User: The target is Msm_1603, a UPF0235 protein from Methanobrevibacter, and the binder is a nanobody.

Target sequence, possibly one domain of the protein: MSNKYLNAISSLDNNVFIDIEVSPNSNKFQISGFNEWRNRFEIRIKQVPQKGKANKEIVKELSKIFNCDVSISKGEKSSQKTIVCYNVSIDCILEKLSEIL

Starting nanobody: EVQLVESGGGVVQPGGSLRLSCAASGFTISSYFMYWYRQAAGIERELIASIQSDGSTQYVDSVKGRFTISRDNSENTMYLQMNSLRAEDTGLYYCARFKPPYSYIGLDGFYWGQGTLVTVSS

A model of the two together, with the target as the first chain:
């Protein structure tokens, strides 16, 4: 049951957009939870919050997890970001998130 | 440098078949997600099929069961087999590979070939 996840996920033109909140300086990369107050998936990353390093880790790791191309569509310099997963279905994204969380 | 060259387009009657090729250079095709897009006159390019790095494939509903995407890694070439062609399949067909910026910039975030024209007319 992942109805609450849809508050942070939308689709447009065969792409899926996901709202996330990033916490840097972790010991591992992790999709760690869903924040129901902010409607964002919580992402822990290893890199420091310096320009470029955090975003590079996010794109690389989420591309592996979701098996798709990934970029940052909004919030490049903010802990609150929107990522875009290219050319995947929303159902595939929801299934993977339910397996992880 | 990255180049994509499409070929195999032509004129065909409804119900006919064509096989498109996308020859890639400057990178190893099996290391990337690869896509076919098409563009009808006056319309933006639309995704039609993809082949993922693990070999899995996806299709939009309008081409499922009629089109098959594949690749030959030894030739560094991707293919689109198009069967049961319809008038609405007419357009320019492009192969594409994601260009890795961190920022979403829509279709400008892809490398494109020049396109190959497919015309389906009776």
């Amino acid at each position: 049951m992942s109805n609450k996840y849809l508050n942070a996920i939308s689709s447009l033109d065969n792409n899926v957009f996901i709202d996330i909140e990033v916490s840097p300086n972790s010991n591992k990369f992790q999709i760690s939870g869903f924040n129901e107050w902010r409607n964002r998936f919580e992402i822990r990353i290893k890199q420091v919050p310096q320009k470029g390093k955090a975003n590079k880790e996010i794109v690389k790791e989420l591309s592996k997890i979701f098996n798709c191309d990934v970029s940052i569509s909004k919030g490049e310099k903010s802990s609150q970001k929107t990522i875009v997963c290219y050319n995947v279905s929303i159902d595939c994204i929801l299934e993977k998130l339910s397996e992880i969380l | 440098e990255v180049q994509l060259v499409e070929s195999g387009g032509g004129v065909v009657q409804p119900g006919g078949s064509l096989r498109l090729s996308c020859a890639a250079s400057g990178f190893t095709i099996s290391s990337y997600f690869m896509y076919w897009y098409r563009q009808a006159a006056g319309i933006e390019r639309e995704l039609i099929a993809s082949i993922q790095s693990d070999g899995s494939t996806q299709y939009v509903d309008s081409v499922k069961g009629r089109f098959t995407i594949s690749r030959d890694n030894s030739e560094n070439t991707m293919y689109l087999q198009m069967n049961s062609l319809r008038a609405e399949d007419t357009g320019l067909y492009y192969c594409a590979r994601f260009k890795p910026p961190y920022s979403y910039i829509g279709l400008d975030g892809f490398y494109w070939g020049q396109g190959t024209l497919v015309t389906v007319s009776s």

Where do they meet?

Reply: The site covers target strand residues including Phe17, Val70 to Ser73, Val84 and Tyr86, loop residues including Asn67 to Asp69 and Asn87, and a helix bearing Asn55, Lys56 and Val59. Numbering is sequential along each chain, with no antibody scheme. All structures and binding outcomes here are predicted, not measured.

User: What happens with F98L, Y102W and S103Y together in CDR3?

Reply: Initially, Phe98 rests on target Asp69 and Tyr86, and Ser103 hydrogen-bonds to target Glu76. Tyr102 lies against target Asn55, Lys56 and Val59 and pairs its backbone with that of Ile72. Computed binding goes up, and this variant becomes the parent, the base for further mutations.

Leu98 keeps both partners, Trp102 keeps the backbone bond but loses the helix contacts, and Tyr103 lies against target Ile72 and Glu76. Target Asn87 gains a hydrogen bond from binder Ser50 and loses contact with binder Tyr35. Added packing at 103 may help, but no single mutation can be credited.

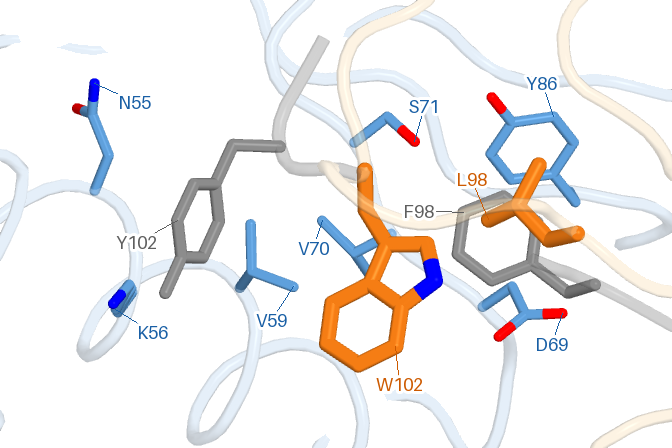
Y102W and F98L near target Lys56, Val59, Asp69 and Tyr86, with old side chains gray, new ones orange and target residues blue. These views use one predicted model apiece and draw its polar contacts as dashes; the discussion ignores those that don't recur across predictions.

User: What about F33R in CDR1?

Reply: Phe33 covers target Asn67, Cys68 and Asp69. With arginine, the nanobody is far less likely to bind, by the model. No reliable pose emerges. Arginine could in principle pair with the aspartate, but this loop seems to need a flat, nonpolar ring against it.

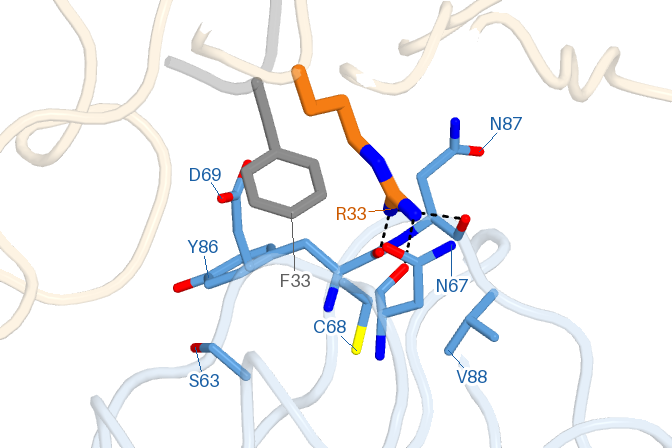
F33R beside target Asn67, Cys68 and Asp69.

User: And Y104P in CDR3?

Reply: Tyr104 sits among target Phe17, Ser73, Val84 and Tyr86, with a backbone hydrogen bond to Ile72. Computed binding goes down sharply, and the nanobody cannot be placed with confidence. Proline has neither an aromatic ring nor a backbone NH, so it may spoil both packing and backbone pairing.

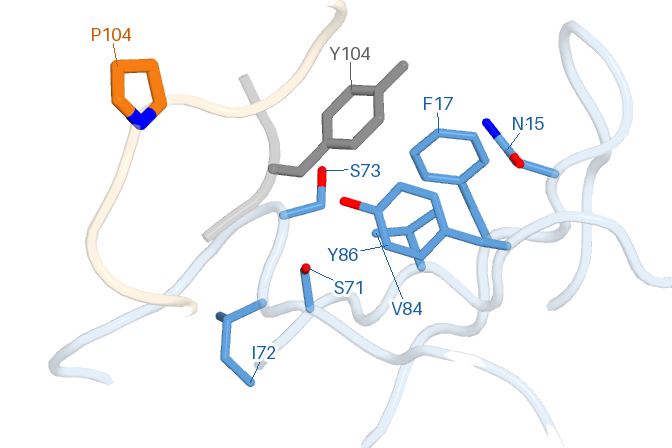
Y104P laid onto the parent's pose, near target Phe17, Ile72, Val84 and Tyr86.

User: How does F33R fare alongside S56R and F110V?

Reply: Phe33 covers the target's Asn67 loop, Ser56 in CDR2 grazes that asparagine, and Phe110 in CDR3 leans on target Tyr86. The model rates this variant much less likely to bind and finds no convincing pose. F33R alone has that effect, so the other two mutations cannot be judged.

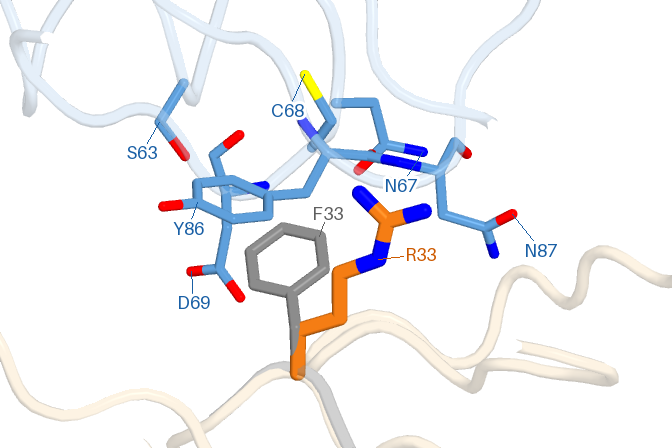
F33R overlaid on the parent's pose, by target Asn67, Cys68 and Asp69.

User: What does Y103R do?

Reply: Tyr103 contacts target Ile72 and Glu76. Computed binding is about the same, so the parent stays. Arg103 forms a salt bridge with target Glu76, which perhaps just offsets the lost ring packing.

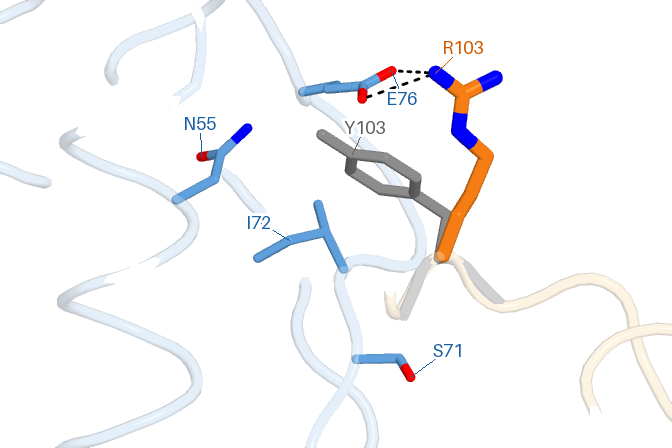
Y103R with target Ile72 and Glu76.

User: And Y103F?

Reply: This removes the hydroxyl from the ring lying on target Ile72 and Glu76. Predicted binding holds roughly level, and tyrosine is retained. Phe103 keeps both contacts, suggesting that the hydroxyl adds little. Elsewhere, target Asn87 trades its bond with binder Ser50 for contact with binder Tyr35.

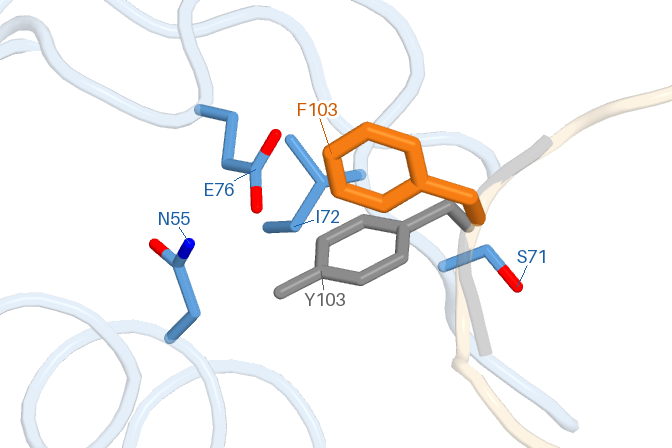
Y103F next to target Ile72 and Glu76.

User: What comes of Y35V in CDR1?

Reply: Tyr35 hydrogen-bonds to target Asp69. By the model, the valine variant is far less likely to bind. It has no dependable pose, plausibly because valine is too short to reach the carboxylate and has no hydroxyl to offer it.

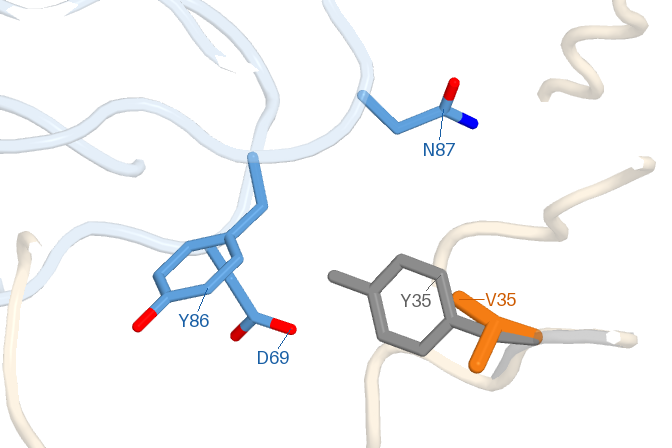
Y35V set on the parent's pose, with target Asp69, Tyr86 and Asn87.

User: Suppose W102Y, Y103Q and Y104L come together?

Reply: Trp102 and Tyr104 both bond to the backbone of target Ile72, Tyr103 touches target Ile72 and Glu76, and the Tyr104 ring lies across the target's strands. Computed binding goes down steeply, leaving no trustworthy complex. Losing the ring at 104 is a reasonable suspect, though the three effects are not separated.

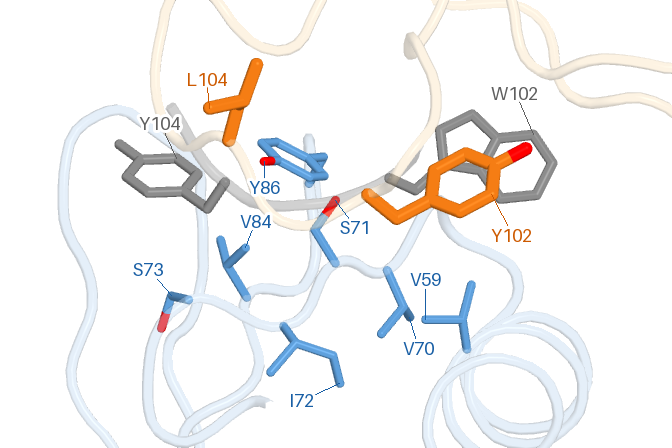
W102Y and Y104L near target Val59, Ile72, Val84 and Tyr86.

User: What about P100N?

Reply: Pro100, in CDR3, has no lasting contact with the target. The variant is predicted to bind more tightly and becomes the parent.

Asn100 only brushes target Ser71, but contacts shift elsewhere. Target Asn87 gains packing from binder Tyr35 and a hydrogen bond from binder Tyr37, while losing its bond to binder Ser50. Binder Gln52 now meets target Asn67. Binder Trp102 loses its backbone bond to target Ile72, and binder Tyr103 leaves target Glu76. Removing proline's constraint may let the nanobody settle differently.

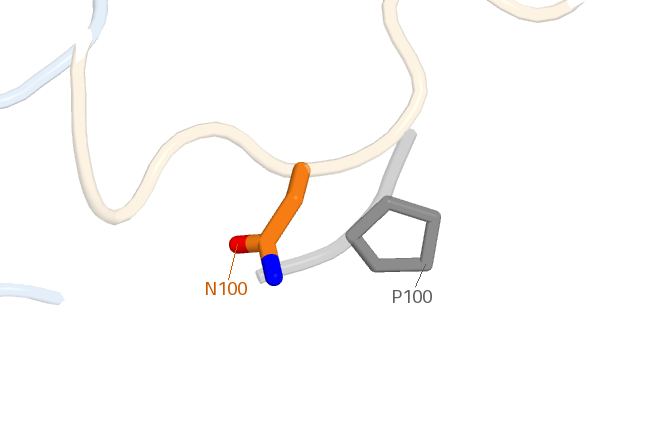
P100N, with no target residue close enough to draw.

User: How do Y35S, N100Y and Y104V do as a set?

Reply: Tyr35 engages target Asp69 and Asn87, Asn100 skims target Ser71, and Tyr104 rests on target Phe17, Ser73, Val84 and Tyr86. This combination is much less likely to bind, by the model, and its placement is uncertain. Shrinking two interface tyrosines probably costs too much, whatever Tyr100 does.

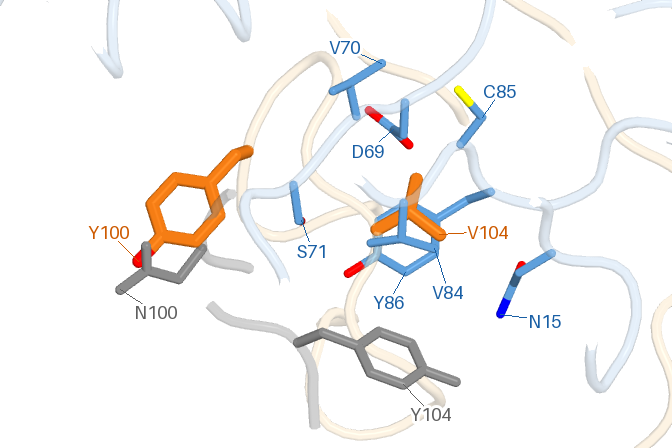
Y104V and N100Y laid onto the parent's pose, near target Ser71, Val84 and Tyr86.

User: And S53K in CDR2?

Reply: Ser53 makes no consistent target contact. Computed binding goes up, and Lys53 is carried into the new parent. The lysine has no stable partner on the target either, so the contacts do not explain the gain.

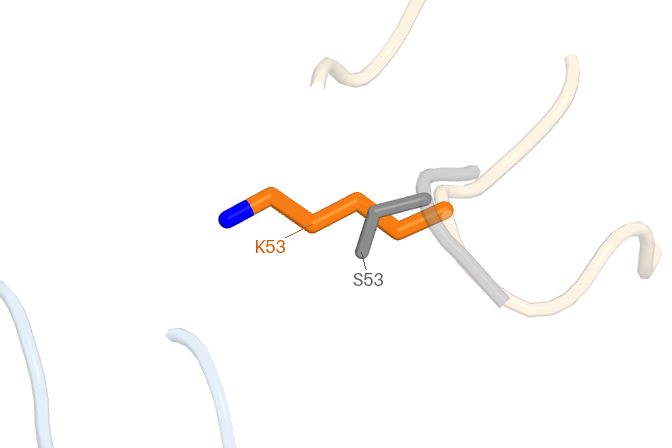
S53K, with no target residue within drawing range.

User: What does F33R do on this parent?

Reply: Phe33 still lies over target Asn67, Cys68 and Asp69. Again the model makes binding far less likely, with no credible pose. Asn100 and Lys53 apparently cannot make up for the missing ring.

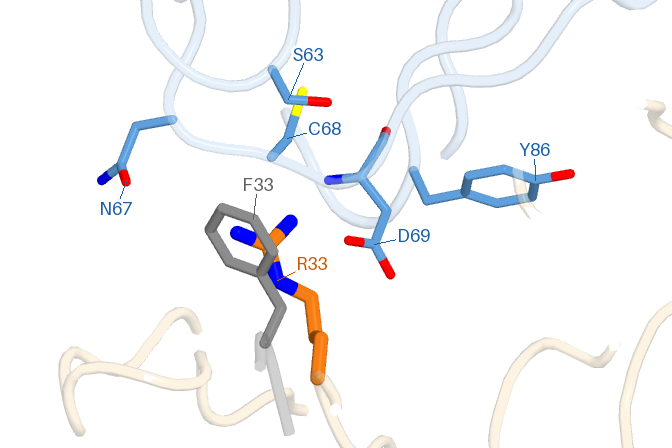
F33R near target Ser63, Asn67, Cys68 and Asp69.

User: And Y104P on this parent?

Reply: Tyr104 has its four packing partners on the target strands and its backbone bond to target Ile72. The variant is predicted to bind far more weakly. Pro100's replacement does not rescue it, and Pro104 holds no steady contact. Binder Pro101 gains packing on target Ser71, and binder Trp102 on target Asn55, but these seem poor compensation.

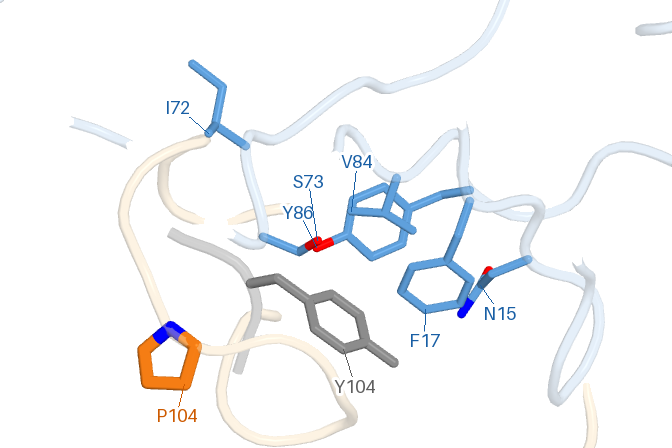
Y104P among target Phe17, Ile72, Ser73, Val84 and Tyr86.

User: What about Y104R?

Reply: This replaces the same ring, on target Phe17, Ser73, Val84 and Tyr86, with a long, charged chain. Computed binding goes down a long way. Arg104 only grazes target Ser71, Ile72 and Tyr86, and binder Pro101 loses its backbone bond to target Ser71. The largely nonpolar patch probably suits a broad ring better than a flexible cation.

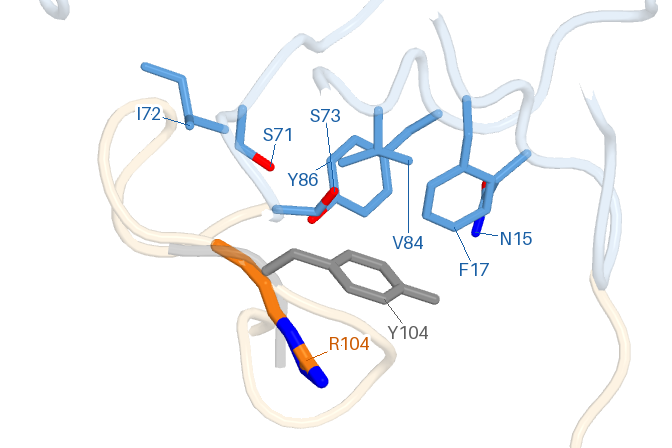
Y104R by target Phe17, Ser71, Ile72 and Tyr86.

User: How does Q58N in CDR2 turn out?

Reply: Gln58 lightly touches target Asn87. The shorter amide is predicted to bind more weakly, so glutamine stays. Asn58 bonds to the backbone of target Asn87, binder Ser50 also bonds and packs with that residue, and binder Tyr35 reaches target Tyr86. However, binder Tyr37 loses its bond to target Asn87. That loss may outweigh the gains: added contacts need not mean a better fit.

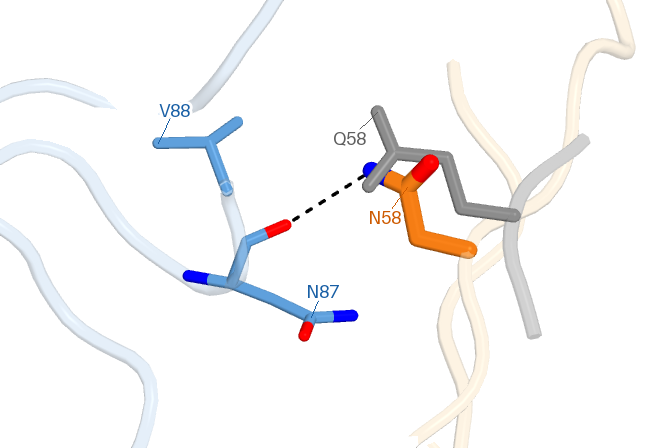
Q58N beside target Asn87 and Val88.

User: And Y35L?

Reply: Tyr35 bonds to target Asp69 and leans on target Asn87. With leucine, the nanobody is much less likely to bind, by the model, and no clear pose results. Leucine is larger than valine yet fares similarly, suggesting that nonpolar bulk cannot replace tyrosine's reach and hydroxyl.

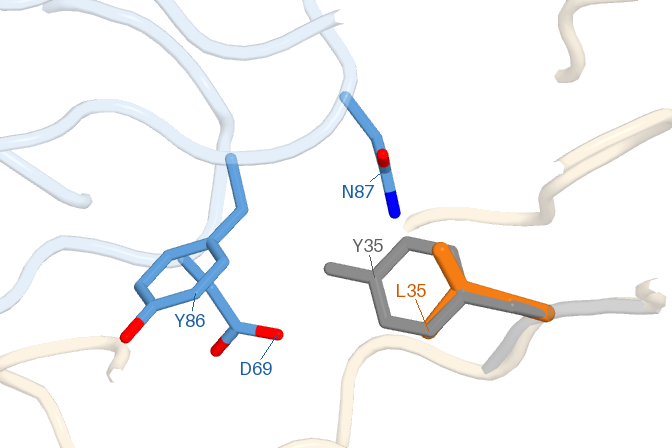
Y35L overlaid on the parent's pose, with target Asp69, Tyr86 and Asn87.

User: What does D54L do in CDR2?

Reply: Asp54 hydrogen-bonds to target Asn67. Computed binding goes down heavily. Leu54 finds no steady partner, and binder Ser56 also loses its bond to that asparagine, although binder Gln52 gains one. The aspartate probably supports a small polar network that leucine cannot join.

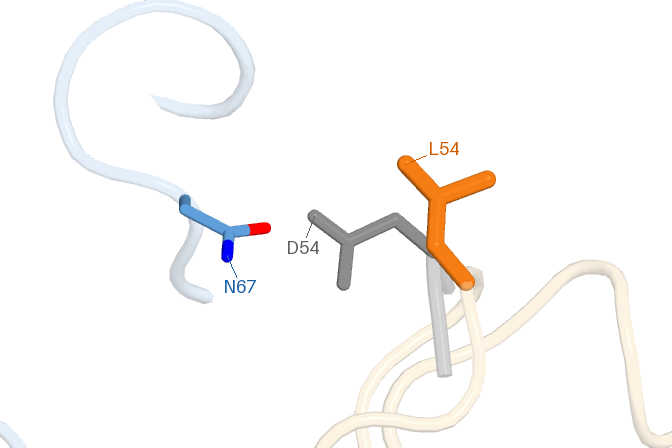
D54L next to target Asn67.

User: What about Y104M?

Reply: Tyr104 spans target Phe17, Ser73, Val84 and Tyr86 and pairs with the backbone of Ile72. The methionine variant is predicted to bind much more weakly. Those contacts give way to a backbone hydrogen bond to target Tyr86, while binder Ile105 picks up target Ser73. Hydrophobicity alone seems insufficient, which points to the ring's shape.

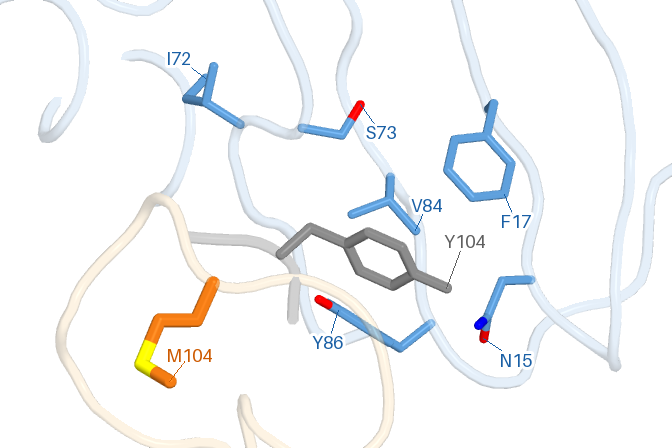
Y104M amid target Phe17, Ser73, Val84 and Tyr86.

User: Which design is best overall?

Reply: The variant carrying S53K, F98L, P100N, Y102W and S103Y. It is predicted to bind far more tightly than the start, with a confidently modelled interface.

Its sequence: EVQLVESGGGVVQPGGSLRLSCAASGFTISSYFMYWYRQAAGIERELIASIQKDGSTQYVDSVKGRFTISRDNSENTMYLQMNSLRAEDTGLYYCARLKNPWYYIGLDGFYWGQGTLVTVSS

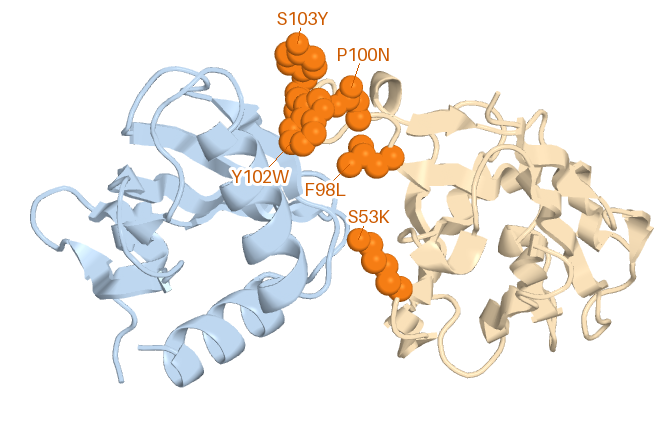
The whole final complex, target pale blue and binder pale orange, with side chains that differ from the start as orange spheres.

User: So what does this target want from a binder?

Reply: The predictions favor three aromatic anchors on the binder: Phe33 over the target's Asn67 to Asp69 loop, Tyr35 bonding to target Asp69, and Tyr104 on the patch around target Phe17, Val84 and Tyr86, its backbone paired with target Ile72. They also favor polar partners for two target asparagines: binder Asp54, Gln52 and Ser56 for Asn67, and framework Tyr37 for Asn87.

Around these, binder Leu98 and Phe110 cover target Tyr86, and binder Pro101 and Trp102 meet the target helix. Binder position 103 accepts tyrosine, phenylalanine or arginine, while Asn100 and Lys53 raise computed binding with little or no direct contact.

On the binder, the predictions argue against arginine at 33, aliphatic residues at 35, leucine at 54, shortening Gln58 to asparagine, and giving up the ring at 104, even for another hydrophobic side chain.